The target is an ACT domain-containing protein from Clostridia, and the sequence here may cover only one domain of it. The binder, an antibody Fv, sits on a site made mostly of two helices, bordered by loops, a short stretch of strand and the target's N-terminus.

Target sequence: MAIKQLTVFIQNKKGSVASVTEILSKNNVNLRALSIAETQDFGILRIVVNDNQTAEKVLTENGYLIKNIDIVGVKIGDEPGQLTSALNVLDYAGINVEYLYAFMARTEKHAYVVLRVEENEEAECVLTNAGFKLITQADVDKL

Starting antibody: VH: QVQLVESGGGVVQPGGSLRLSCAASGFTFNRANMHWVRQVPGKGLEWVAIINDGAGIKYYADSVQGRFTISRDNSKKTLFLRMNSLRAEDTAVYYCAKFDYRTLTILYWGQGTLVTVSS VL: DIQMTQSPSTLSASVGDRVTITCRASQGVGSYLAWYQQKPGKAPKLLIYKASTLQSGVPSRFSGSGSGTEFTLTITSLQPEDFATYYCQQSYNITTFGQGTKVEIK

A model of the two together, with the target as the first chain:
Amino acid sequence: MAIKQLTVFIQNKKGSVASVTEILSKNNVNLRALSIAETQDFGILRIVVNDNQTAEKVLTENGYLIKNIDIVGVKIGDEPGQLTSALNVLDYAGINVEYLYAFMARTEKHAYVVLRVEENEEAECVLTNAGFKLITQADVDKL
Amino acid sequence: QVQLVESGGGVVQPGGSLRLSCAASGFTFNRANMHWVRQVPGKGLEWVAIINDGAGIKYYADSVQGRFTISRDNSKKTLFLRMNSLRAEDTAVYYCAKFDYRTLTILYWGQGTLVTVSS
Amino acid sequence: DIQMTQSPSTLSASVGDRVTITCRASQGVGSYLAWYQQKPGKAPKLLIYKASTLQSGVPSRFSGSGSGTEFTLTITSLQPEDFATYYCQQSYNITTFGQGTKVEIK
Repeated sequence: MAIKQLTVFIQNKKGSVASVTEILSKNNVNLRALSIAETQDFGILRIVVNDNQTAEKVLTENGYLIKNIDIVGVKIGDEPGQLTSALNVLDYAGINVEYLYAFMARTEKHAYVVLRVEENEEAECVLTNAGFKLITQADVDKL
Repeated sequence: QVQLVESGGGVVQPGGSLRLSCAASGFTFNRANMHWVRQVPGKGLEWVAIINDGAGIKYYADSVQGRFTISRDNSKKTLFLRMNSLRAEDTAVYYCAKFDYRTLTILYWGQGTLVTVSS
Repeated sequence: DIQMTQSPSTLSASVGDRVTITCRASQGVGSYLAWYQQKPGKAPKLLIYKASTLQSGVPSRFSGSGSGTEFTLTITSLQPEDFATYYCQQSYNITTFGQGTKVEIK
């Protein structure tokens, strides 16, 4: 069960990320997770939010180029090495993780991570059959 | 070459306890997610429990939650199931089972060990 | 949990018959569906994985099809050794099994 990531293309200059986060904040959209990658020419801001429809609307209205993708979210429990174990079982199955990032909020017992993979359902199958719990979009909305 | 051999089944009274063992060989045990699956004689298959490769994740069917404990000893290549507060409905053949990353299924099964809960 | 429902529960057939068994999932499982054969006193044996891929050593008279919530196992020319119980299993989420379909000689 994949969750939504918004990919926001930004100019690689001062205040670009802050401007995006300010627009989201002013429109009552909570950032759940965020990661940035950049080239010499532009930045790629990847976000998970509690209200994708509003986020896409307001960022588009402010001139940002947006791409939606589905991404795998996984709950990492309170035992040491659980993230390593999740990555190891994906590796044992021959699944390449293109990138990952963590949610900003966590509980005392749990952290949440998103993973970009080629085939979401395959990764979901491997993770669940290793005992990991996946994150739904409903879970993201409630955090 | 993958071999799973269960042991420890037998007859036990309601409320009693029993510990099942599964000896594993022919694969890298400490990388394997291991399962217990049971089958009441003449009935269908019921998944019981999973333990991941590092023993940090354990998950149980609702029917056994709080009564059964899955565990493993990676140095001895052995999977365990401790069953407490046994009930008549726990009577079954218990299979040790290995998840296979290539097929994304439970590919390898032991021969099973019978547990009978009877007065 | 994803519930798996097989039909029929019991099927009577003759050698040479074409047999079809259906498995329905309570929610989508993609193609992560397996079929097993089990004979009395034996552990289940994998026939089909990923809905339609034949496991090594399984005769070509066995085939699987379907995706999402509806899946079918077909035996195109039933042989004496095929009288057994057949189970579907999903592995998209926590593993669950269908209740089984017993194929009996008529």

Residues are numbered sequentially along each chain, not by an antibody numbering scheme. All structures and binding effects here are computed predictions, not measurements.

## Mutant 1: light-chain N93→I

The predicted effect of light-chain N93→I on binding is favorable. In CDR-L3, asparagine grazes target T128 and N129, while isoleucine only brushes T128. Elsewhere, heavy-chain N52 takes over from I50 against target A130, and light-chain Y92 trades its hydrogen bond to target M1 for contact with C125. These small shifts don't clearly explain the gain, but the mutant becomes the current lead.

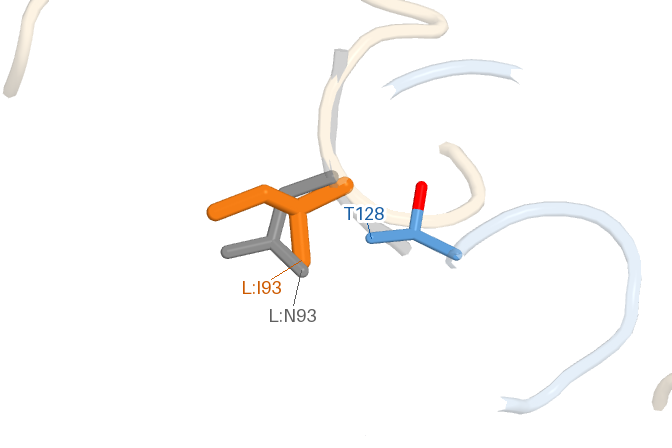
Light-chain N93→I beside target T128, with the old side chain gray, the new one orange and the target blue. These views use one predicted model apiece and draw its polar contacts as dashes; the text counts only contacts that most of the models share.

## Mutant 2: heavy-chain I57→G/Y101→W, light-chain Y92→P

Engineered into the current lead, these swaps are predicted to loosen binding severely. Beforehand, heavy-chain I57 rests on target Q82, G131 and F132, heavy-chain Y101 covers target V89, Y92 and A93, and light-chain Y92 hydrogen-bonds to target E124 and T128. The mutant cannot be placed reliably, so its contacts are unknown and no single swap takes the blame.

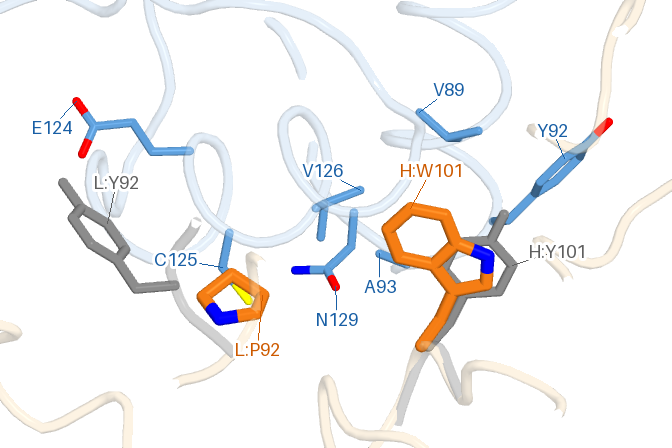
Heavy-chain Y101→W and light-chain Y92→P, overlaid on the earlier pose near target V89, Y92, A93 and E124.

## Mutant 3: heavy-chain G56→N/I57→V, light-chain I94→G

My guess from the modelling is that this trio strengthens binding. In CDR-H2, G56 hardly reaches the target, whereas N56 hydrogen-bonds to target S85 and the backbone of P80 and G81, and through its own backbone to Q82. Heavy-chain N52 and D53 give up their bonds to target S85, with D53 turning to target Y92.

Heavy-chain V57 and light-chain G94 keep their predecessors' contacts, so the asparagine is a plausible contributor, though this mutant doesn't isolate it. All three swaps carry forward.

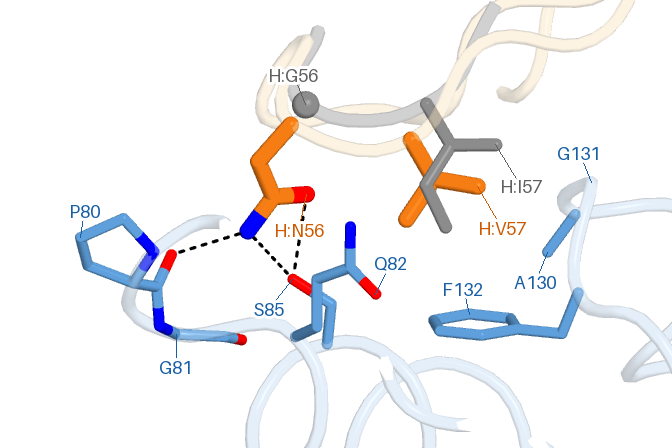
Heavy-chain G56→N/I57→V with target P80, G81, Q82, S85 and F132.

## Mutant 4: heavy-chain R31→K

Against the current lead, heavy-chain R31→K is predicted to leave binding about unchanged. Both long, positively charged side chains lie against target Y92 from CDR-H1, and either seems adequate for covering that ring. The lead keeps arginine.

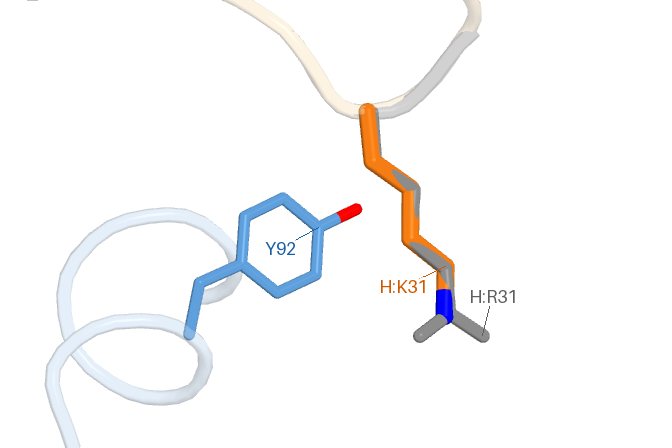
Heavy-chain R31→K next to target Y92.

## Mutant 5: light-chain Y32→F/Y92→F/G94→T

There is reason to expect that these swaps make binding much weaker. The phenylalanines preserve the ring packing but lack hydroxyls. Light-chain position 32 loses its hydrogen bond to the target's E122 backbone, and position 92 loses those to target E124 and the M1 backbone. Light-chain T94 also drops the backbone bond to target T128. Lost polar contacts are the likely cause, though their shares can't be separated here.

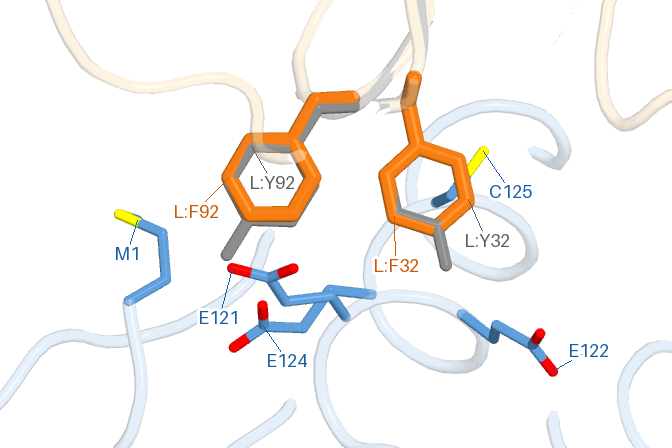
Light-chain Y32→F/Y92→F with target M1, E121, E122 and E124.

## Mutant 6: heavy-chain N52→D/V57→I, light-chain Y92→F

Computationally, the antibody carrying these swaps binds far less favorably than the current lead. No trustworthy pose emerges to explain why. Light-chain Y92 again loses its hydroxyl, while heavy-chain N52, which skims target S85 and A130, becomes a negative charge next to heavy-chain D53. Either could hurt, and the return to isoleucine at heavy-chain 57 can't be judged separately.

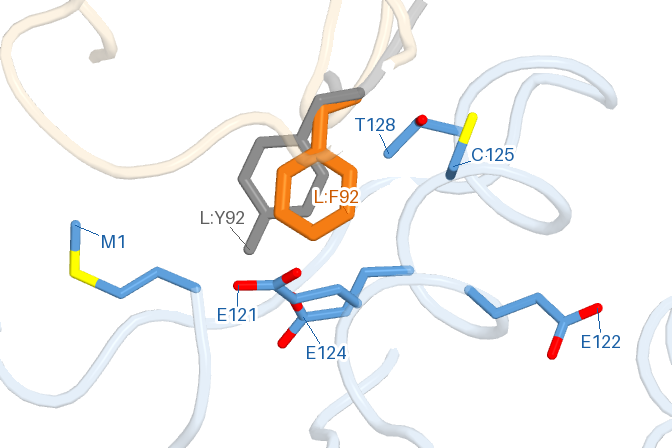
Light-chain Y92→F among target M1, E121, E124 and T128.

## Mutant 7: heavy-chain N33→V/I50→Q

The computed effect of heavy-chain N33→V/I50→Q on binding is detrimental. Valine still touches target A130 but cannot make asparagine's hydrogen bond to the N129 backbone. Glutamine bonds to the backbone of target T128 and N129, giving up isoleucine's packing across N129, A130 and G131. Heavy-chain D53 also loses its bond to target Y92. The new hydrogen bonds apparently fail to cover these losses.

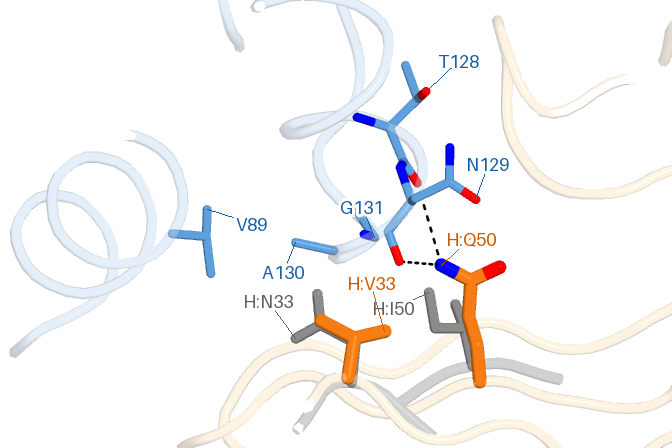
Heavy-chain N33→V/I50→Q facing target T128 through G131.

## Mutant 8: heavy-chain N56→G

Introduced into the current lead, heavy-chain N56→G is expected to loosen binding. Glycine keeps the backbone bond to target Q82 but has no side chain to reach P80, G81 or S85. Heavy-chain N52 and D53 regain their bonds to target S85, evidently without making up the difference. This lone reversion supports a real role for the asparagine, which stays.

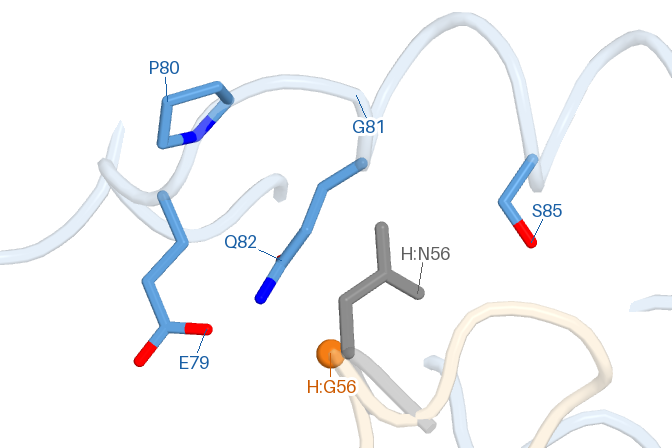
Heavy-chain N56→G beside target P80, G81, Q82 and S85.

## Mutant 9: heavy-chain R31→Y/I50→N

My prediction is that heavy-chain R31→Y/I50→N weakens binding. Tyrosine rests on target Y92 as arginine does. Asparagine, like glutamine before it, exchanges packing for hydrogen bonds to the backbone of target T128 and N129, and heavy-chain N33 loses its own bond to N129. A polar side chain must shed water to enter an interface, and position 50 may not repay that cost, although neither mutant tests it alone.

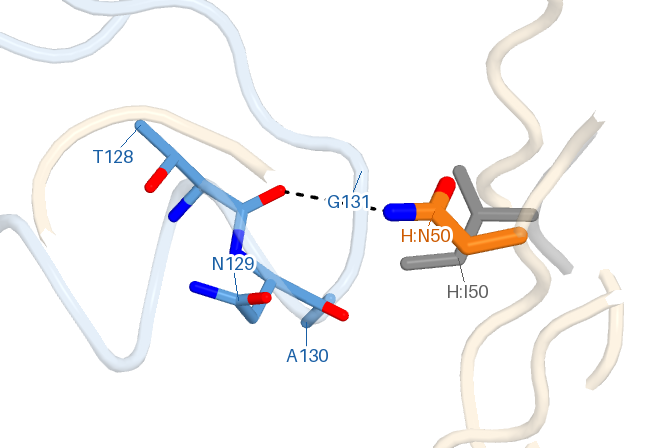
Heavy-chain I50→N with target T128 through G131.

## Mutant 10: heavy-chain Y101→P/L104→I

Against the current lead, heavy-chain Y101→P/L104→I is predicted to make a poorer binder. In CDR-H3, isoleucine settles onto target C125, but proline holds no lasting contact where tyrosine covers V89, Y92 and A93. Hydrogen bonds from heavy-chain D53 to target Y92 and from light-chain T95 to target N129 also vanish. Losing touch with that helix probably matters, and proline may reshape the loop too.

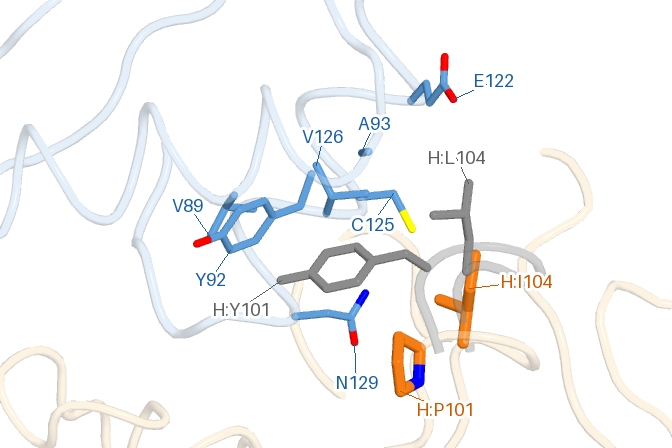
Heavy-chain Y101→P/L104→I near target V89, Y92, A93 and C125.

## Mutant 11: light-chain Y92→F

There is reason to expect that light-chain Y92→F alone makes binding far weaker. The ring still meets target E121 and the backbone still bonds to T128, but both packing and hydrogen bonds with M1 and E124 disappear. Nearby, light-chain I93 leaves target T128, and light-chain T95 loses its bond to target N129. The only chemical difference is a hydroxyl, which seems to anchor much of CDR-L3.

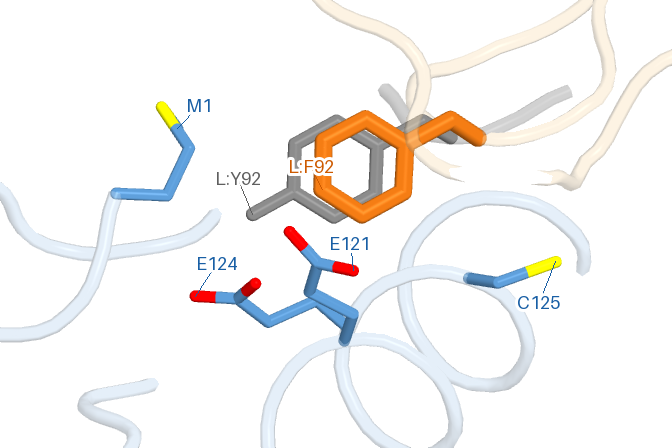
Light-chain Y92→F with target M1, E121, E124 and C125.

## Mutant 12: heavy-chain R31→K/D53→H

Computationally, the antibody carrying heavy-chain R31→K/D53→H binds more favorably than the current lead. Lysine maintains the contact with target Y92. Histidine replaces aspartate's hydrogen bond to that tyrosine with packing against both it and target S85, and heavy-chain N52 gains contact with target A130. Since R31→K alone is about neutral, the histidine ring probably supplies the gain. Both swaps join the lead.

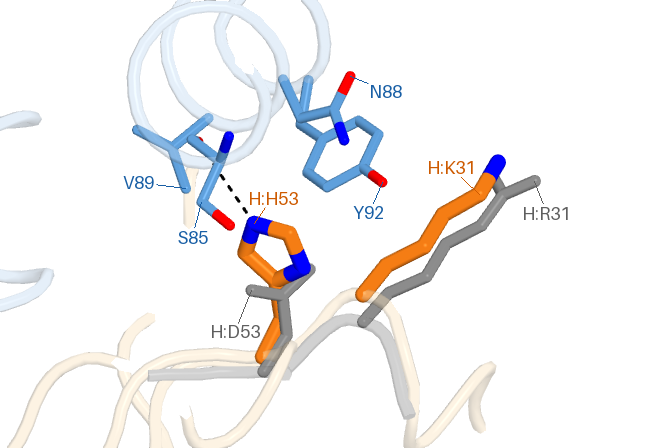
Heavy-chain R31→K/D53→H along target S85, N88, V89 and Y92.

## Mutant 13: heavy-chain I50→F/F99→L

The predicted effect of heavy-chain I50→F/F99→L is strongly detrimental. Both original residues press against target N129, with I50 extending over A130 and G131. Enlarging one while shrinking the other could spoil that fit, but without a dependable pose this remains conjecture.

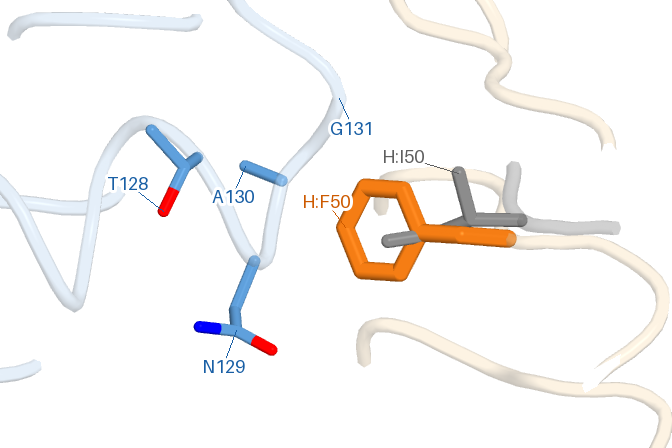
Heavy-chain I50→F, overlaid on the earlier pose beside target T128 through G131.

## Mutant 14: heavy-chain A55→G/Y101→N, light-chain Y32→L

Built into the current lead, these swaps are predicted to tighten binding. Heavy-chain N101 covers less surface than tyrosine, but keeps target A93 and hydrogen-bonds to the target's Y92 backbone. Light-chain L32 retains target E121 and C125 while releasing E122. Heavy-chain position 55 has no lasting contact either way.

Elsewhere, heavy-chain H35, Y59 and F99 gain packing against target N129, G131 and C125 respectively, while heavy-chain N33 and N56 lose their bonds to the target backbone. The gain may reflect this broader resettling, and all three swaps are kept.

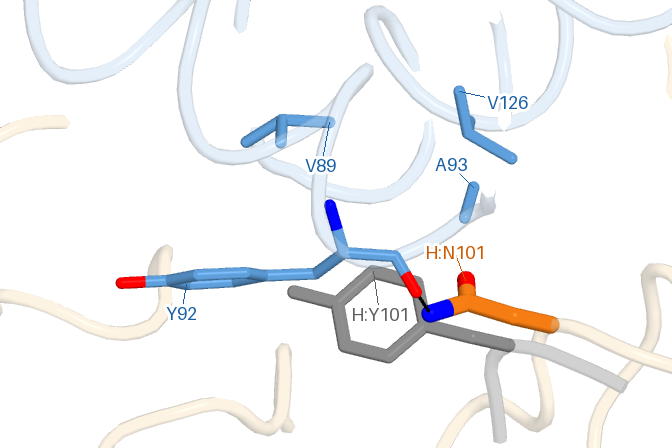
Heavy-chain Y101→N with target V89, Y92, A93 and V126.

## Mutant 15: heavy-chain F99→Q/N101→I, light-chain I93→N

My expectation is that this combination greatly weakens binding. It removes the heavy-chain F99 ring from target C125, V126 and N129, the heavy-chain N101 amide from beside target Y92, and the light-chain I93 side chain from target T128. Losing nonpolar packing is a plausible cause, but the mutant's placement is too uncertain to tell. The lead stands.

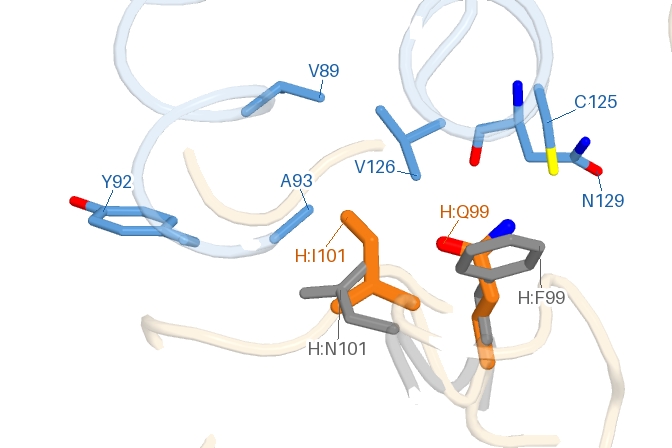
Heavy-chain F99→Q/N101→I, overlaid on the earlier pose near target Y92, A93, C125, V126 and N129.

## What this target wants

The best design overall is mutant 14, predicted to bind far better than the start. It carries heavy-chain R31→K/D53→H/A55→G/G56→N/I57→V/Y101→N and light-chain Y32→L/N93→I/I94→G.

Final antibody: VH: QVQLVESGGGVVQPGGSLRLSCAASGFTFNKANMHWVRQVPGKGLEWVAIINHGGNVKYYADSVQGRFTISRDNSKKTLFLRMNSLRAEDTAVYYCAKFDNRTLTILYWGQGTLVTVSS VL: DIQMTQSPSTLSASVGDRVTITCRASQGVGSLLAWYQQKPGKAPKLLIYKASTLQSGVPSRFSGSGSGTEFTLTITSLQPEDFATYYCQQSYIGTTFGQGTKVEIK

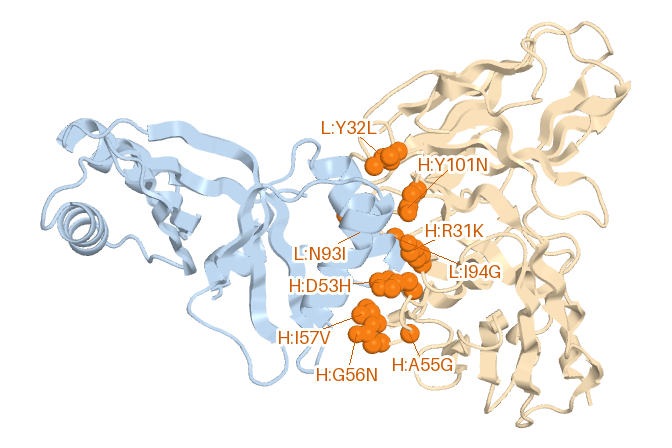
The final complex, with the target pale blue, the antibody pale orange and side chains that differ from the start as orange spheres.

The predictions most clearly favor tyrosine at light-chain 92, bonding to target E124 and the M1 backbone. Single swaps also support isoleucine at light-chain 93, beside target T128, and asparagine at heavy-chain 56, reaching target S85. Around target C125 to G131, they appear to favor nonpolar packing from heavy-chain I50 and F99, alongside hydrogen bonds from light-chain S91, G94 and T95.

Along the helix bearing target Y92, the favored arrangement is histidine at heavy-chain 53, lysine or arginine at 31, and a residue at 101 that stays in contact, which need not be aromatic. Above all, the predictions argue against removing the light-chain Y92 hydroxyl. More tentatively, because these swaps never appear alone, they discourage polar or bulky residues at heavy-chain 50, loss of the ring at 99 and proline at 101.